The surface this nanobody covered on its target, a DNA alkylation repair protein from Bacillota (possibly just one domain of it), was made of helices and adjoining loops, with a hydrophobic center and a polar, partly charged rim. Every structure and every effect on binding described here came from computation, not experiment. Numbering runs sequentially along each chain, without an antibody scheme.

Target: MDKYNKMRILFEQYSNSEKAREMSKYMRNMFKFYGIPTPIRKSLYKDFLKEEKQSKQVDWNFLNQCFQDEHREFQYLVYDYLIKLNKFLSYEDISKIENYIRNKQWWDTIDFFDQELEPLG

Starting nanobody: QVQLQESGGGLVQAGGSLRLSCAASGNTDSIDLMGWYRQAPGKEREFVAAITRDGTTAYADSVKGRFTISRDNAKNTVYLQMNSLKPEDTAVYYCASQAGRYWGQGTQVTVSS

A model of the two together, with the target as the first chain:
Amino acid sequence: MDKYNKMRILFEQYSNSEKAREMSKYMRNMFKFYGIPTPIRKSLYKDFLKEEKQSKQVDWNFLNQCFQDEHREFQYLVYDYLIKLNKFLSYEDISKIENYIRNKQWWDTIDFFDQELEPLG
Amino acid sequence: QVQLQESGGGLVQAGGSLRLSCAASGNTDSIDLMGWYRQAPGKEREFVAAITRDGTTAYADSVKGRFTISRDNAKNTVYLQMNSLKPEDTAVYYCASQAGRYWGQGTQVTVSS
């Protein structure tokens, strides 16, 4: 089973429909959620991100699969992944990150673009 | 290199209560998320509840309002207070850490009608 599907199953196990509705309402129903609070969400993939950093390269296929998922928690995972592995981003990767930002229009990802990509270039 | 030890399982009548405990030992400095899963005969293992070091909790819809998870960080122990138990809560309850990287041996909870 690939990394995306393993993570999806894990997120589904921790889903909470009441929390999902509250989070979606807070975001004016613009996004779906599994309903996983941030401290728990980050703990679920902490070891995974550590292992990914040890590979010293970004898995763009995995990130694209996560980004296409409709649940906001996967968008937060893409953001956290890129922050964790920011040292392995190249100048050529900027267009991929810009594509993520344009498609979702998220303030958190805009902050990432300004903060993490400026040193590259 | 984390060991998890559950305790507190048993037989109880519907409507009753039980309190499960799970003590973590070994290399516990890296443990943040601890929680409970359960497996009933003929069913897949399912999530029950989890808690982080800072006290953030999550519950499966089926147990919300009836079960309460808590932890004592000094003892590296989590507790599951199970109230208003139903026969469908009958299962082996497993303690888990790090999103299921470490598992205990399980403790049987049986709720009779």

In the starting model, the binder's L33, Y37, F47, T52, T56, A58 and A99 covered the patch around target Y14, P39, I40 and L44, while polar side chains reached the rim. Each candidate carried binder replacements made on the best design so far, the parent.

The first candidate, D32→Q/A50→L, ranked worse than the starting design. D32 in CDR1 had hydrogen-bonded to target S43, while A50 in CDR2 only grazed target Y14 and I40. The candidate could not be placed reliably on the target, so a disturbed hydrogen bond and crowding by leucine both remained possible causes.

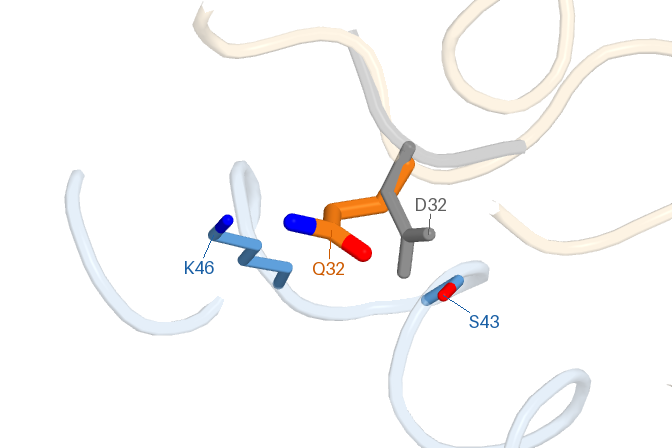
D32→Q overlaid on the parent's pose near target S43 and K46, with the old side chain gray, the new one orange and target residues blue. Each close-up shows one of several predicted models, with close polar atoms joined by dashes; the description keeps to bonds found in a majority of the models.

A58→N/R101→L was disfavored by the calculation. It put a polar amide where CDR2 had rested on target I40 and removed the CDR3 arginine that formed a salt bridge with target D47. Either change could have cost it a well-defined binding mode.

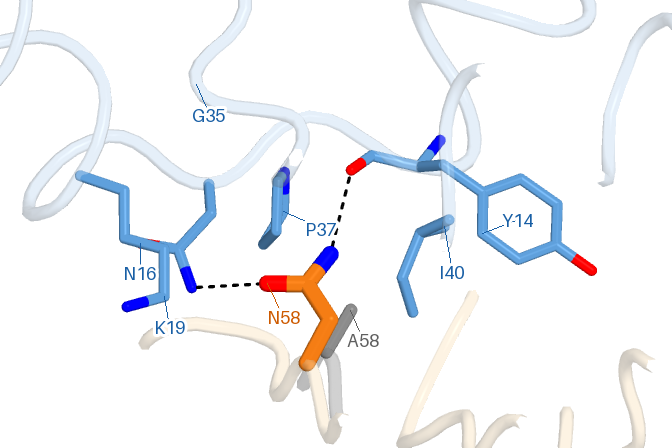
A58→N with target Y14, N16, K19, P37 and I40.

Y59→H/A99→L was predicted to weaken binding. Y59 in CDR2 had bonded to target N16 through its backbone, and A99 in CDR3 had sat against target L10 and L44. Neither replacement obviously conflicted with that chemistry, so the old contacts did not explain why the modelled complex became uncertain.

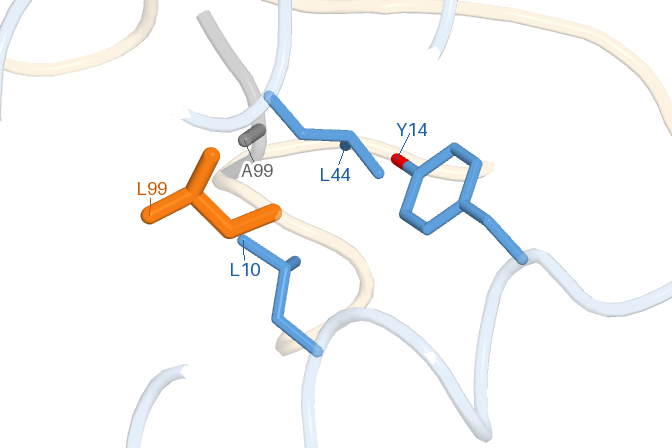
A99→L with target L10, Y14 and L44.

Next came L33→A/G100→L, which was inferior by the score. L33 in CDR1 had lain across target Y14, I40, S43 and L44, a span alanine could hardly cover. G100 had no consistent contact, but replacing glycine may have restricted CDR3. No dependable pose emerged to help separate these effects.

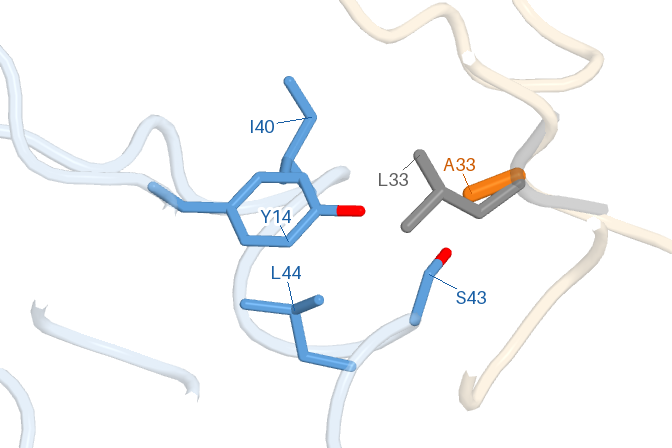
L33→A overlaid on the parent's pose at target Y14, I40, S43 and L44.

A50→F/T57→L was predicted to destabilize the complex. Both CDR2 residues had only brushed the target, A50 at Y14 and I40, and T57 at P37 and I40. With the larger side chains the binder's placement was unresolved, perhaps because light contact did not mean spare room.

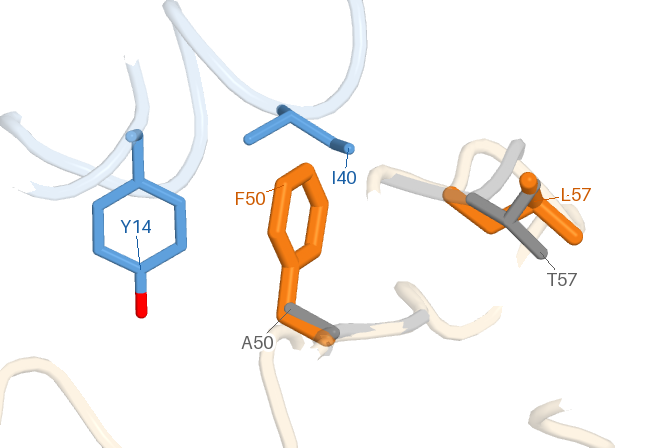
A50→F/T57→L overlaid on the parent's pose near target Y14 and I40.

Y59→D, on its own, ranked better and became the parent. Aspartate kept the backbone hydrogen bond to target N16, an interaction that needed no aromatic ring. A small polar residue plausibly suited this rim position, but the unchanged contact did not account for the gain.

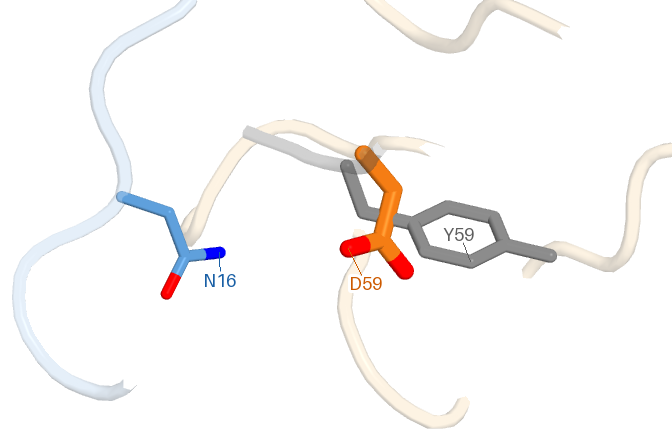
Y59→D beside target N16.

The calculation disfavored A99→R. Alanine had nestled against target L10 and L44, whereas the arginine candidate had no trustworthy pose. A charged group was probably hard to accommodate among those leucines, which could not compensate it for lost water.

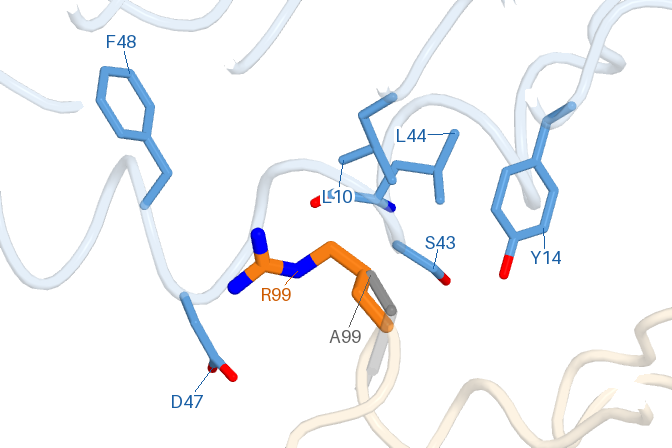
A99→R with target L10, Y14, L44 and D47.

L33→D was predicted to weaken binding greatly. Leucine had covered target Y14, S43 and L44 in this parent, and with aspartate no clear arrangement was found. The likely problem was a carboxylate pressed against a largely nonpolar surface.

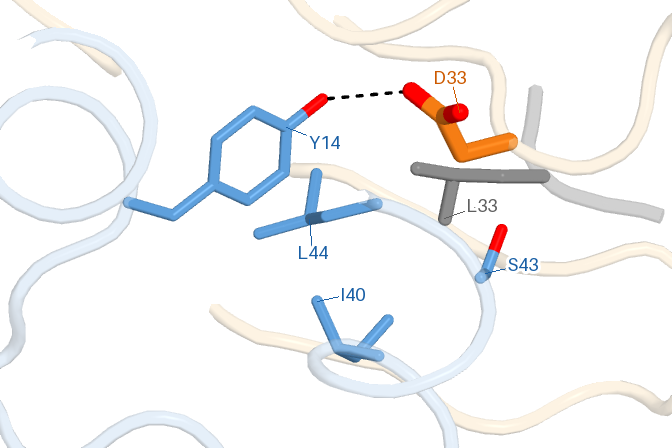
L33→D with target Y14, I40, S43 and L44.

A58→L/Q98→N was far superior by the score, and both replacements were carried forward. Where alanine had reached only target I40, L58 also met Y14, N16, K19 and P37, and the binder's L33 and T56 picked up contact with I40. In CDR3, N98 gave up glutamine's hydrogen bond to target D47 and merely skimmed that residue. Leucine filling a shallow hollow was the natural interpretation, although neither replacement was tested alone.

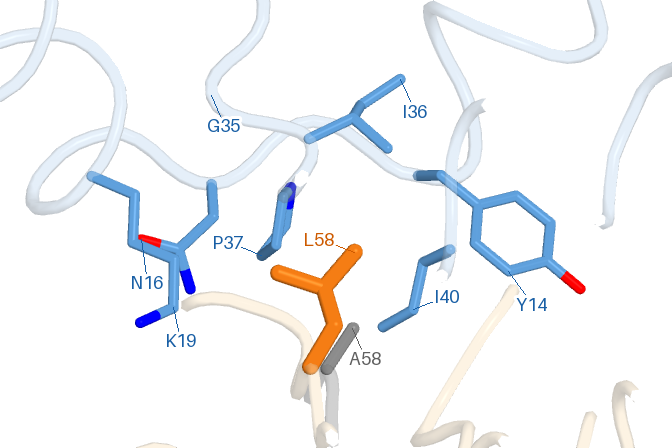
A58→L among target Y14, N16, K19, P37 and I40.

T57→Y/A99→M ranked far worse than this new parent. Y57, like threonine, stayed at the fringe of target K19, P37 and I40, and M99 touched the same L10 and L44 as alanine. Binder K64 gained packing with target E18, but L33 lost Y14 and L44, and framework F47 lost target Q13. The added bulk seemed to loosen the center without covering anything new itself.

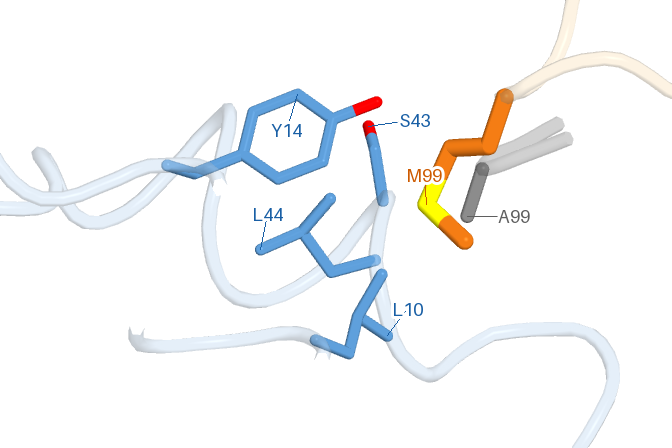
A99→M with target L10, Y14, S43 and L44.

L33→E/T56→R was predicted to destabilize the complex severely and yielded no credible pose. It introduced charges at two mostly nonpolar contacts: L33 on target Y14, I40, S43 and L44, and CDR2's T56 on target P37, P39 and I40. Glutamate echoed the aspartate result at 33, though arginine may have contributed.

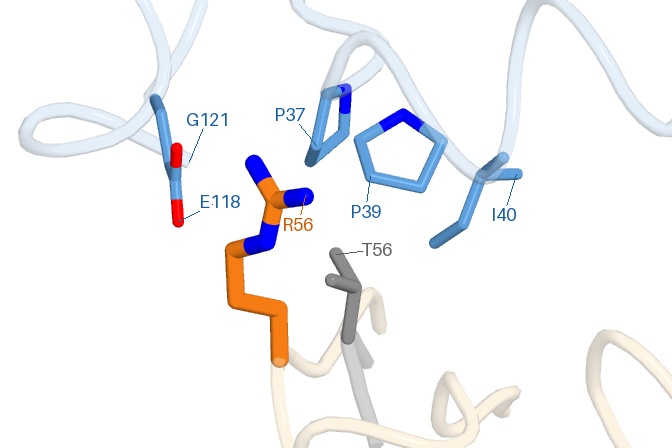
T56→R with target P37, P39, I40 and E118.

L33→N/T57→Y was inferior by the score. N33 lay against target S43 and hydrogen-bonded to it, while binder D32 lost its own bond to that serine and simply rested on it. Leucine's coverage of target Y14, I40 and L44 disappeared, T56 lost I40, and Y57 remained peripheral. Hydrophobic contact had apparently been surrendered with little in return.

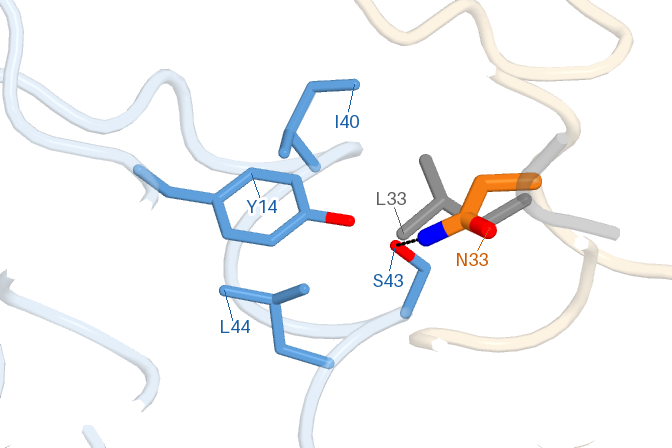
L33→N with target Y14, I40, S43 and L44.

L33→N/A99→M was predicted to strengthen binding, and it became the parent. N33 again bonded to target S43, but now M99 moved off L10 to cover Y14, I40, S43 and L44, the very surface L33 had vacated. Binder D32 traded its S43 bond for a salt bridge with target K46, and K64 packed against target E18, while the F47 contact with Q13 and the T56 contact with I40 were lost.

This looked like a handover, in which shortening residue 33 let the flexible methionine occupy the patch. Each replacement had previously ranked lower without the other, but both of those candidates also carried T57→Y, so their interdependence remained an inference.

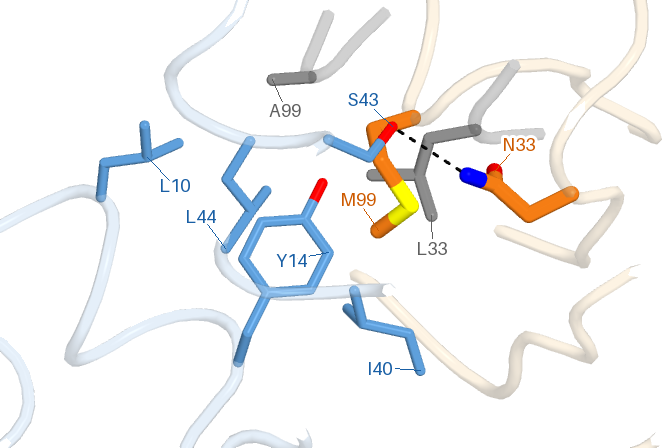
L33→N/A99→M with target L10, Y14, I40, S43 and L44.

The calculation strongly disfavored T52→W/D59→T. T52 in CDR2 had fitted against target P39 and I40, and in this parent D59 held target N16 through its side chain as well as its backbone. The candidate's position was indeterminate; tryptophan may have been too large, and threonine may have failed to reproduce the side-chain bond.

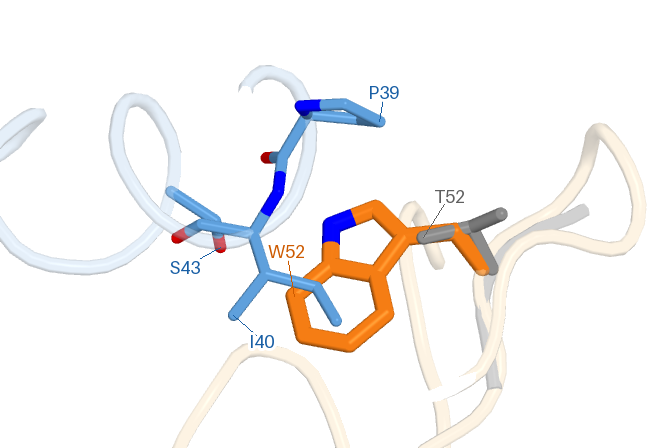
T52→W overlaid on the parent's pose at target P39, I40 and S43.

T57→I/N98→L ranked worse. I57 stayed marginal, while L98 reached target Y14 and L44, where asparagine had only grazed S43. M99, however, lost Y14 and shifted toward L10, and both the D32 salt bridge to target K46 and the T52 contact with target P39 vanished. The leucine appeared to compete with methionine for a patch that was already occupied.

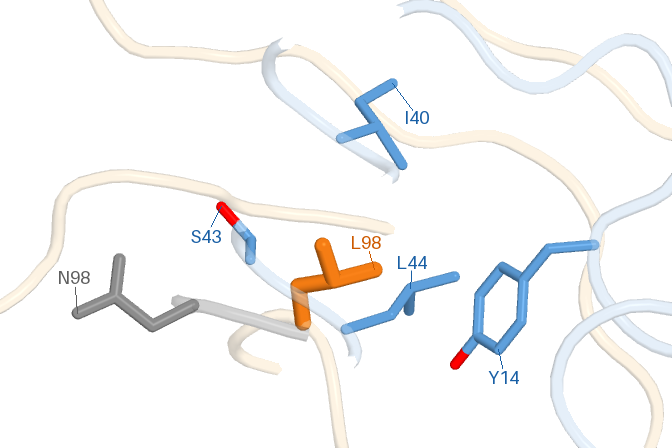
N98→L with target Y14, I40, S43 and L44.

T52→E was predicted to weaken binding sharply, and the model no longer settled on a pose. Threonine had sat against target P39 and I40, which offered no partner for a charge. Together with the tryptophan candidate, this suggested that the site preferred something compact and neutral.

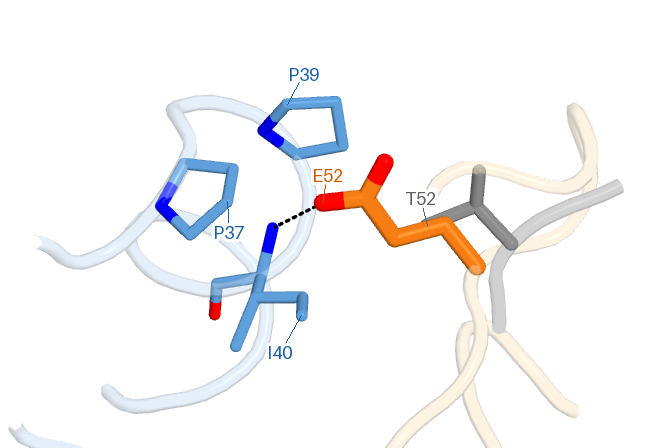
T52→E with target P37, P39 and I40.

The best design overall therefore carried L33→N/A58→L/Y59→D/Q98→N/A99→M. It ranked far better than the start, and its interface was predicted with confidence.

Final nanobody: QVQLQESGGGLVQAGGSLRLSCAASGNTDSIDNMGWYRQAPGKEREFVAAITRDGTTLDADSVKGRFTISRDNAKNTVYLQMNSLKPEDTAVYYCASNMGRYWGQGTQVTVSS

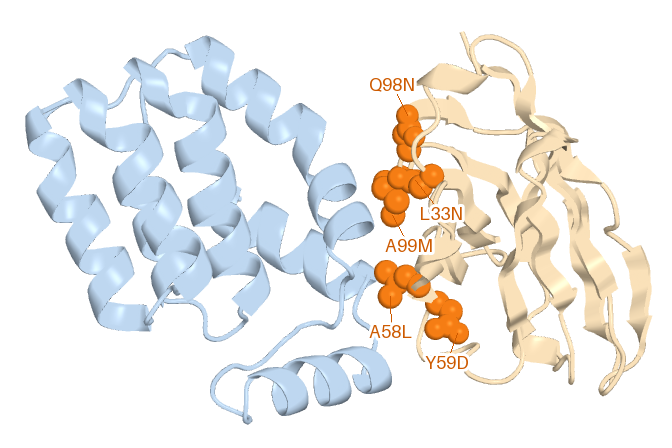
The final complex, with the target pale blue, the binder pale orange and side chains that differ from the start as orange spheres.

On this target, the predictions favored covering Y14, I40 and L44 with nonpolar side chains that did not compete for space. In the binder, that meant leucine at 58 and methionine at 99, paired with a neutral, hydrogen-bonding asparagine at 33 facing target S43. Framework Y37 and F47 flanked target Y14, with Y37 also hydrogen-bonding to it, and compact threonines at 52 and 56 lay along the target's P37, P39 and I40.

At the rim, the favored design used polar partners: binder D59 for target N16 and D61 for S17, with salt bridges from binder D32, K64 and R101 to target K46, E18 and D47, respectively, although K64 also sat near the like-charged target R21. The calculations argued against charge at binder positions 33, 52 and 99. Less firmly, since those replacements came in pairs, they also discouraged extra bulk at 50, 52 and 57, arginine at 56, and a second hydrophobic residue at 98 beside M99.